The target was a DUF3828 domain-containing protein from Lewinellaceae.

Target sequence: MRSIVYFFLLGAFAAVYACSSEAETPEQFVDRLIPILQEKNEDLLFETFVSKQELRDLLELVVPPDLPAHQLDTRVEELWKAALEDKGNMMRRFLRAGVSDWNLATVDSISKRQAPQTAYDGTPLKSEELELADITIHFTYQGEKKTMTINCLQIHQGPWKMANYPEMEEAD

Starting binder sequence: MEAEEAIEELEEALERLGGMGFPLFVIAAVLRLLEILEEIKKEGPEDAKKIARKLWEAMFERLMEFPRRRRRRR

Co-folded model of the target and the binder:
Amino acid sequence: MRSIVYFFLLGAFAAVYACSSEAETPEQFVDRLIPILQEKNEDLLFETFVSKQELRDLLELVVPPDLPAHQLDTRVEELWKAALEDKGNMMRRFLRAGVSDWNLATVDSISKRQAPQTAYDGTPLKSEELELADITIHFTYQGEKKTMTINCLQIHQGPWKMANYPEMEEAD
Amino acid sequence: MEAEEAIEELEEALERLGGMGFPLFVIAAVLRLLEILEEIKKEGPEDAKKIARKLWEAMFERLMEFPRRRRRRR
């Protein structure tokens, strides 16, 4: 009995540890995104975009070597304040082109296409810590098949984050 | 490459990106600046250092204008 209990506890701990140390999959990202859209939760939707810390990490790639850390922090705060001003418009971008209520949508499949490391302007992406991908949600909305494609990024085994507003393809 | 030329190249690239969402605009701006700095470093590391501050300030000014520009266009 004690050996079975230890074995079960070790198995449960290993599973939890593995989940917390593994990179989020596209399926896991979509699983947390869809309820946010269904509930129209603007605060949680905003959290699916690049965070303040991720913004700082990106800016550090190009900071002049003689810039004091305090000045970098001030600049990050300024950019983040500007991002917060745009926060209230994000949900409307997901409620477009005949999708006004995500409770009427059924996810059919999820696909990922790894974006070329040169996708933004044809130049190679230099960071080994950054993955860019297009995550496509194939769904049925009120009997019509649709797709939603989101440019996403993942920084070193972190959660998938949206790097752009969605592009929705209409069923013809 | 001269500092003015590098700044103009950066600003033209950022103007073409102006229709993007805010997170993508920041990412693309950073990646473009990295490309310009790497190109300048091929001519000499000291040249890159001399103009890096100017490029940083030019990029940052454009990033700060992005959300406000959308409001003014309404």

All structures and binding outcomes described here came from computation, and none was measured.

The first round tested R62A in the binder's third helix, where the arginine had no stable contact with the target. Carrying R62A, the binder was predicted to interact far more weakly than the starting design, which remained the current lead. The variant could not be placed reliably on the target, a result the contacts did not explain.

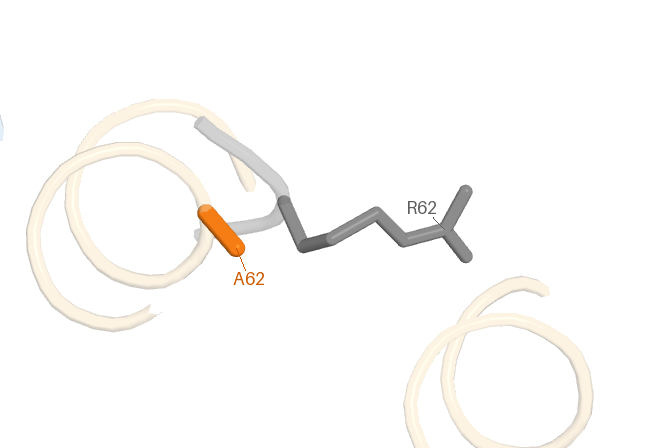
R62A overlaid on the earlier pose, with no target residue near enough to draw; close-ups show the old side chain in gray, the new in orange and target residues in blue. Only one of the repeated predictions is pictured each time, with dashes for its possible hydrogen bonds; some don't hold up in repeat predictions, and the text doesn't count them.

Round two combined M20Y, at a loop residue without lasting target contact, with L24E in the second helix. L24 lay against the target's A163 and N164 and shared a backbone hydrogen bond with A163. With these substitutions, predicted affinity fell steeply, and no dependable binding mode emerged. Burying a charged glutamate may have been costly, though the tyrosine could also have contributed.

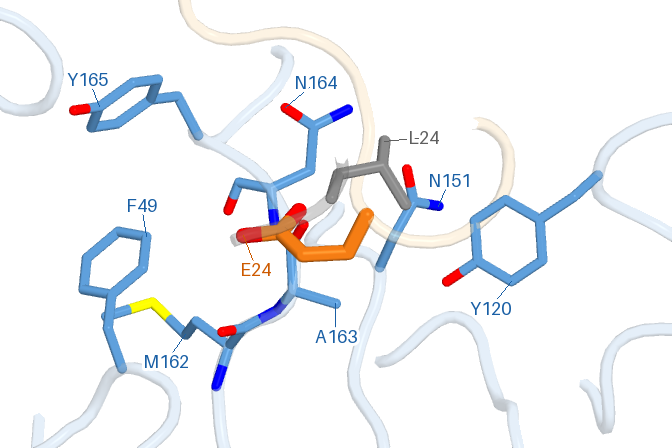
L24E overlaid on the earlier pose, near target residues including N151, A163 and N164.

Next came R53Y in the third helix, where the arginine touched the target's P64 and formed a salt bridge with D66. Modelled binding improved, and the variant became the current lead. The tyrosine kept the P64 contact and hydrogen-bonded to the backbone of the target's D66 and L67. An aromatic ring with a hydroxyl probably suited this proline-rich loop better than a flexible, charged side chain.

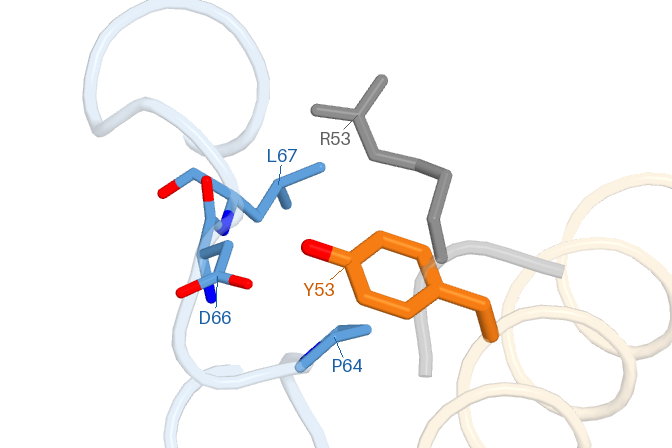
R53Y beside the target's P64, D66 and L67.

Round four joined M20S, G21E and R70T. Binder loop residues M20 and G21 grazed the target's N164 and Y165, respectively, while R70 in the third helix paired with its D86. This variant was predicted to underperform the current lead by a wide margin and had no trustworthy placement. Glycine allows tight turns and close approaches that glutamate may have prevented, but its role was not isolated.

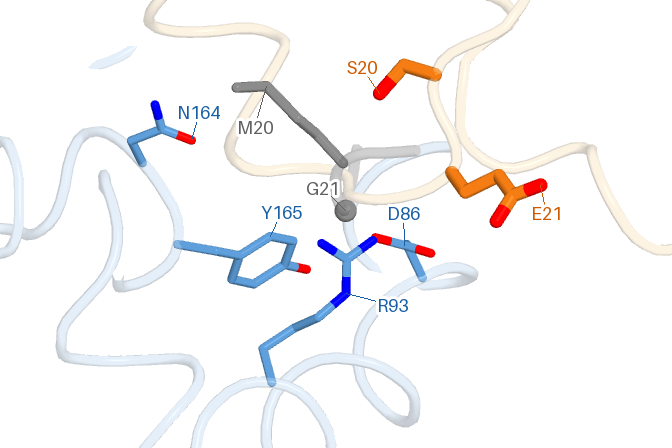
G21E and M20S overlaid on the earlier pose, near the target's D86, R93, N164 and Y165.

L24W then enlarged the binder side chain resting against the target's A163 and N164. Compared with the current lead, it produced looser predicted binding. The tryptophan retained those neighbours, reached the target's N151 and made a backbone hydrogen bond with A163, but the binder's Y53 lost its hydrogen bond to the target's L67. The bulky ring may have shifted the binder enough to disturb that distant contact.

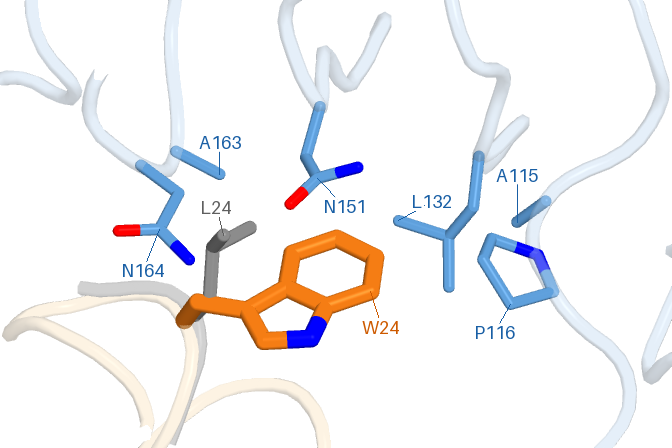
L24W, with the old binder overlaid on the new pose, among target residues including L132, N151, A163 and N164.

Round six paired K49N and R70L in the third helix, where K49 formed a salt bridge with the target's D66 and R70 another with D86. Carrying both, the binder formed a stronger predicted interaction and became the current lead. N49 now touched the target's P65, and L70 lay against D86. The binder also shifted, its P23 reaching the target's D86 and its L34 reaching L125, while its V26 left the target's L55. These salt bridges seemed dispensable, perhaps because exposed ion pairs gain little in water, but neither substitution could be credited alone.

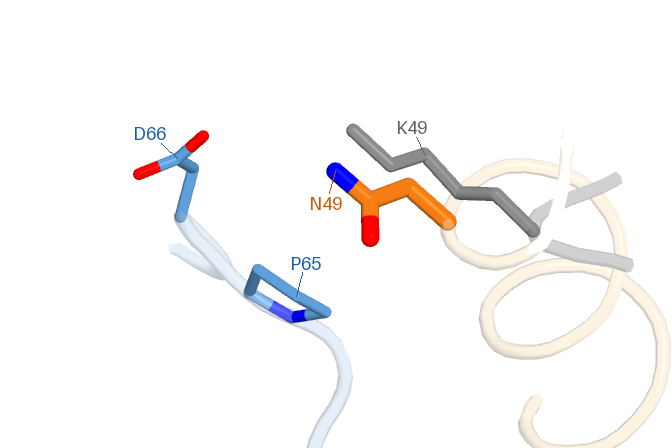
K49N beside the target's P65 and D66.

Round seven introduced L34K, M64L and P67S. In the second helix, L34 contacted the target's L61, V62 and L125; in the third, M64 met the target's E78 and P67 brushed A82. Predicted affinity climbed sharply, and this design became the current lead. The new side chains made only glancing contacts, but the binder moved again. Its G21 gained a backbone hydrogen bond to the target's N164, and its P23 traded the target's A83 and D86 for V50 and A163. The benefit may have come from this repositioning, possibly helped by removing a proline from a helix, though the substitutions were not tested separately.

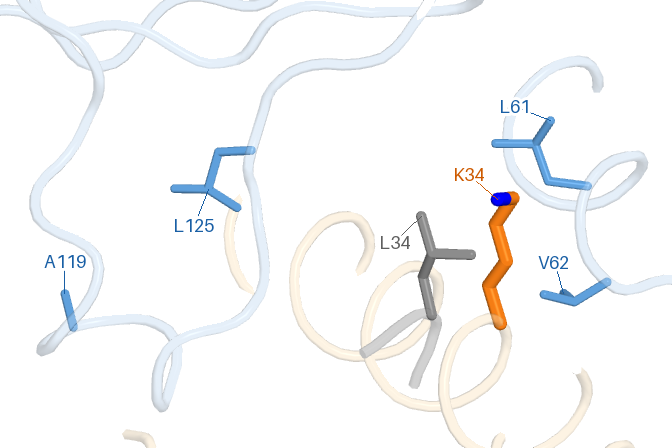
L34K near the target's L61, V62, A119 and L125.

L33Y and E57I followed. The binder's L33 rested on the target's V62, and its E57, in the third helix, paired with the target's R75. Computed binding deteriorated greatly relative to the current lead. Y33 still met V62, but I57 only skimmed R75, and the binder's N49 left the target's P65. Losing the salt bridge and crowding position 33 were both plausible causes.

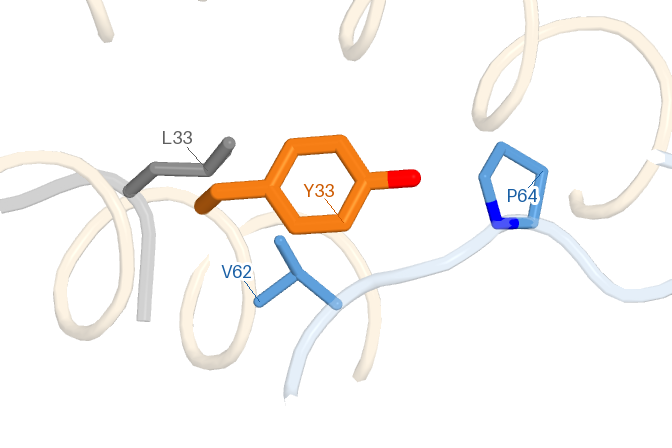
L33Y beside the target's V62 and P64.

Round nine changed the second helix with L24M, V30T and L33M. By now L24 touched the target's L132, N151, A163 and N164, while V30 met L58, L61 and V62, and L33 met V62. The variant was predicted to fall far short of the current lead. The methionines kept most contacts, but M24 lost the target's N164, T30 lost L58, and the binder's F22 parted from A82 and D86. A polar threonine in a hydrophobic patch, or the extra flexibility of methionine, may have loosened the fit.

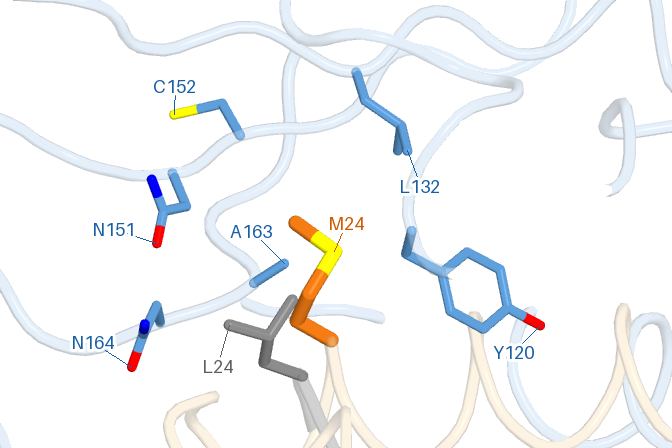
L24M among target residues including L132, N151, A163 and N164.

The same helix next received F22L, K34T and L37M. F22 covered the target's L79, A82, A83 and D86, with a backbone hydrogen bond to D86; K34 grazed L61 and V62, and L37 touched V62. Compared with the current lead, these substitutions gave much looser modelled binding. L22 retained only the target's L79, T34 met Y120, and M37 had no persistent partner. Leucine probably could not cover the surface as the flat phenyl ring had, though the other changes may have shared responsibility.

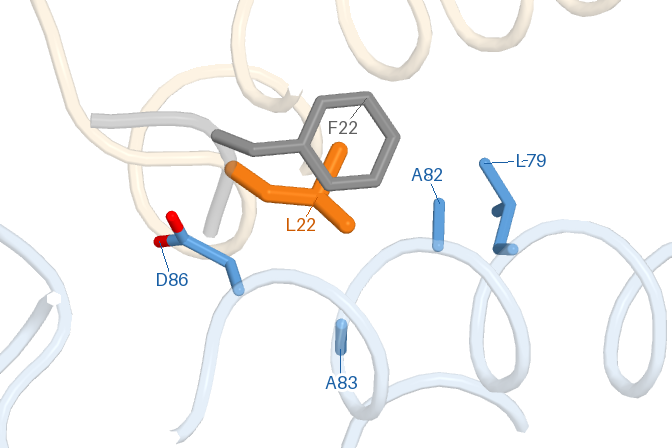
F22L against the target's L79, A82, A83 and D86.

Round eleven tested R71Q, at a third-helix arginine that formed a salt bridge with the target's E85. Carrying R71Q, the binder roughly matched the current lead in predicted strength, and the substitution was not kept. The glutamine lay against E85 and hydrogen-bonded to it, suggesting that a neutral polar partner served about as well as a charged one.

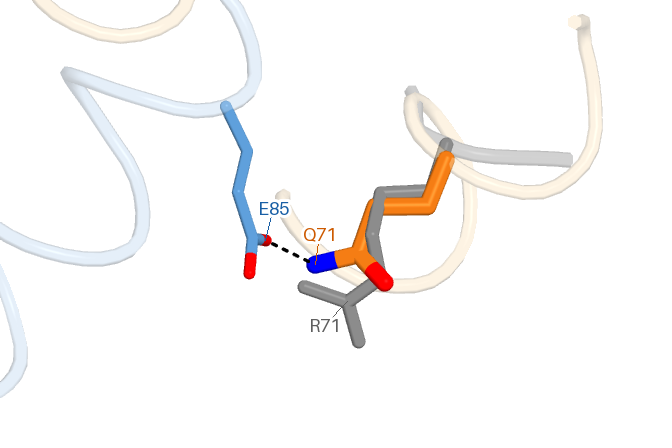
R71Q beside the target's E85.

Round twelve combined L17Y, F22M and L33P. The binder's loop residue L17 had no regular target contact, F22 spanned the target's surface from L79 to D86, and L33 touched V62. Predicted affinity dropped heavily, and the binder's position became uncertain. Proline lacks the backbone hydrogen a helix needs and may have distorted the second helix, while losing the ring at position 22 could have added to the cost.

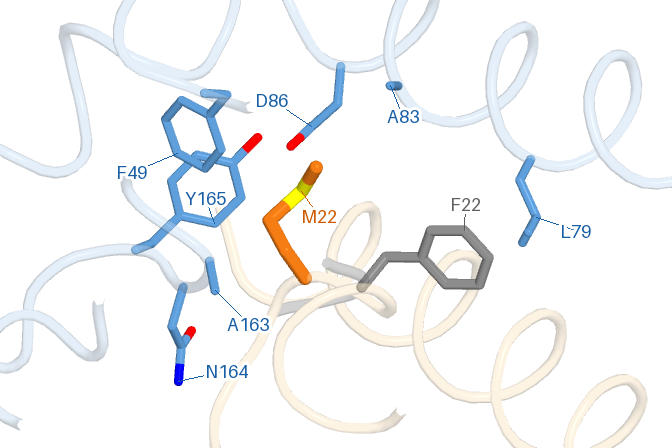
F22M overlaid on the earlier pose, near target residues including L79, A83 and D86.

L31P replaced a second-helix leucine that nestled against the target's L125 and L130. Modelled binding worsened greatly against the current lead, with no credible arrangement of the complex. The substitution probably both removed a hydrophobic contact and disrupted the helix that carried much of the interface.

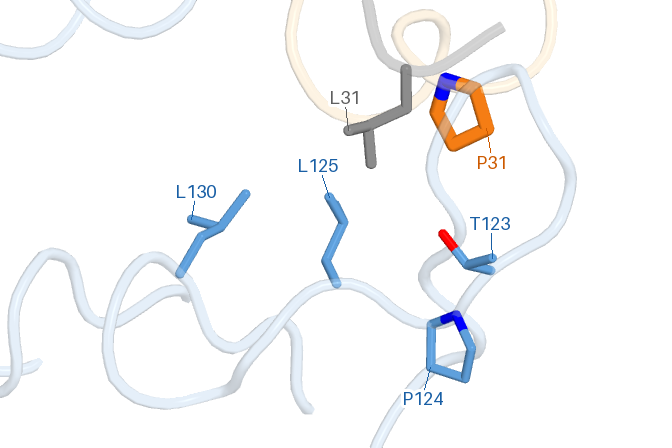
L31P overlaid on the earlier pose, near the target's T123, P124, L125 and L130.

F22W and R32L came next, changing the binder's ring beside the target's L79, A82, A83 and D86 and an arginine paired with the target's D121. This binder was predicted to trail the current lead badly. W22 kept the hydrophobic contacts but lost D86 and the backbone hydrogen bond, while L32 merely brushed the target's Y120. The binder shifted, pulling its P23 off the target's V50 and M90. The larger ring, the missing salt bridge or both may have unseated it.

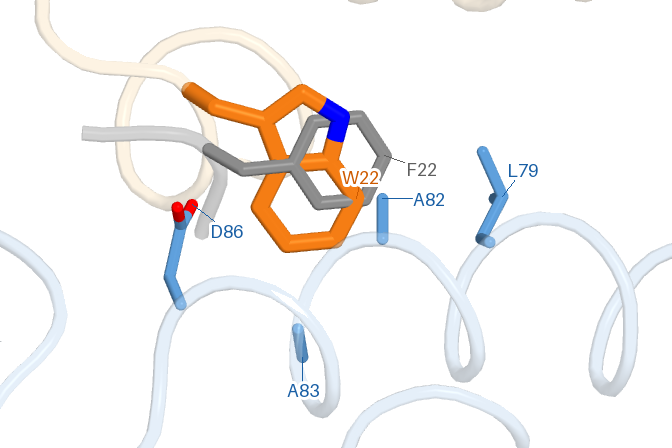
F22W against the target's L79, A82, A83 and D86.

Round fifteen paired L24E with M59H. The binder's L24 sat among the target's L132, N151, A163 and N164, and its M59, in the third helix, lightly touched the target's L59 and V62. The pair produced far looser predicted binding than the current lead and no reliable placement. The resemblance to round two suggested that charge was unwelcome at position 24, although L24E was never tested alone.

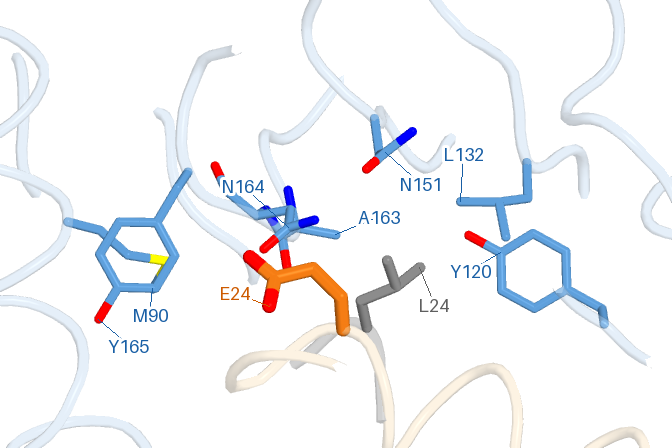
L24E overlaid on the earlier pose, near target residues including L132, N151, A163 and N164.

F60Y added a hydroxyl to a third-helix ring that lay against the target's L59, R75 and L79. Carrying it, the binder formed a much weaker predicted interaction than the current lead. Y60 hydrogen-bonded to the target's E78 but lost L59, and the binder's W56 lost the target's R75. Accommodating the hydroxyl probably cost more in hydrophobic packing than the new bond returned.

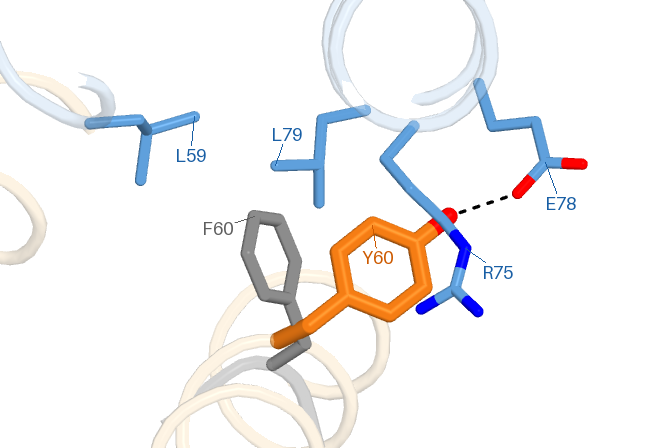
F60Y among the target's L59, R75, E78 and L79.

Round seventeen made L31A, K34L and E35L along the second helix. L31 contacted the target's L125 and L130, K34 skimmed L61 and V62, and E35 hydrogen-bonded to T123. Computed affinity declined steeply. A31 touched the target's T123 and L125 but no longer L130, L34 met V62, and L35 touched T123 without the hydrogen bond. The binder's L24 also lost the target's L132. The added leucines apparently could not offset a shortened side chain and a lost polar contact.

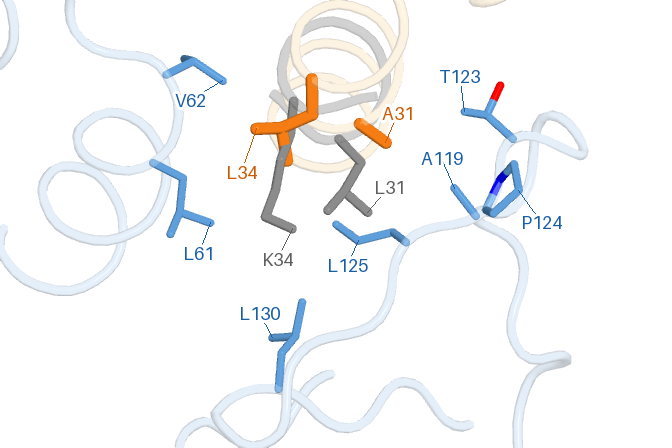
L31A and K34L near target residues including V62, T123, L125 and L130.

Round eighteen combined R16E, at a first-helix residue with no sustained target contact, and L33V, at the leucine against the target's V62. Predicted binding deteriorated greatly relative to the current lead. E16 stayed clear of the target and V33 still touched V62, yet the binder shifted. Its G21 lost the hydrogen bond to the target's N164, its P23 left A163 and its L24 left L132. The local contacts did not explain this movement.

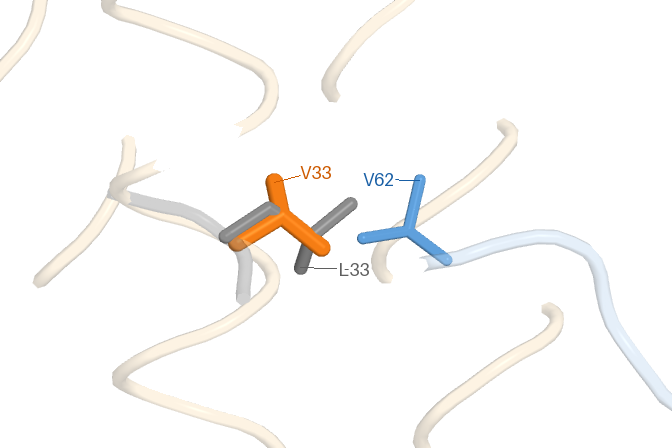
L33V beside the target's V62, with the old binder overlaid on the new pose.

The best design overall was that of round seven, carrying L34K, K49N, R53Y, M64L, P67S and R70L. It was predicted to bind far better than the starting design, with a confidently modelled interface.

Final binder sequence: MEAEEAIEELEEALERLGGMGFPLFVIAAVLRLKEILEEIKKEGPEDANKIAYKLWEAMFERLLEFSRRLRRRR

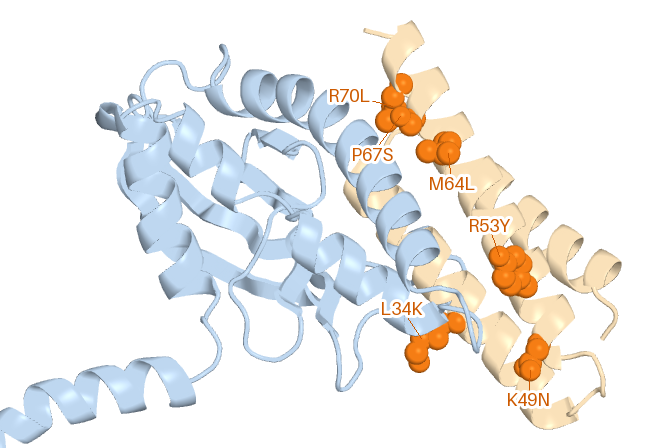
The final complex, with the target in pale blue, the binder in pale orange and side chains that differ from the start as orange spheres.

The predictions favored a closely fitted hydrophobic face on the binder's second helix. It placed F22 against the target's L79, A82 and A83, P23 against V50, M90 and A163, and L24 against L132, N151, A163 and N164, with backbone hydrogen bonds from binder positions 21, 22 and 24. The binder's I27, V30, L31, L33 and L37 continued that face across the target's leucines and V62. On the third helix, W56 spread over the target's L59 to R75 region, though it was never varied. Beside it, the predictions preferred tyrosine at 53 for the target's P64 loop and phenylalanine at 60 for its L59 and L79.

Among the polar positions, the models favored keeping the binder's R32, E35 and E57 opposite the target's D121, T123 and R75, although each was changed only alongside other substitutions. Charge appeared optional at binder positions 49, 70 and 71. The predictions disfavored proline within the body of the second helix, extra bulk or charge at 24, a hydroxyl at 60, and alanine in place of the binder's R62. Every variant that altered the binder's F22 or L33 also fared worse in the models, though always with other changes present.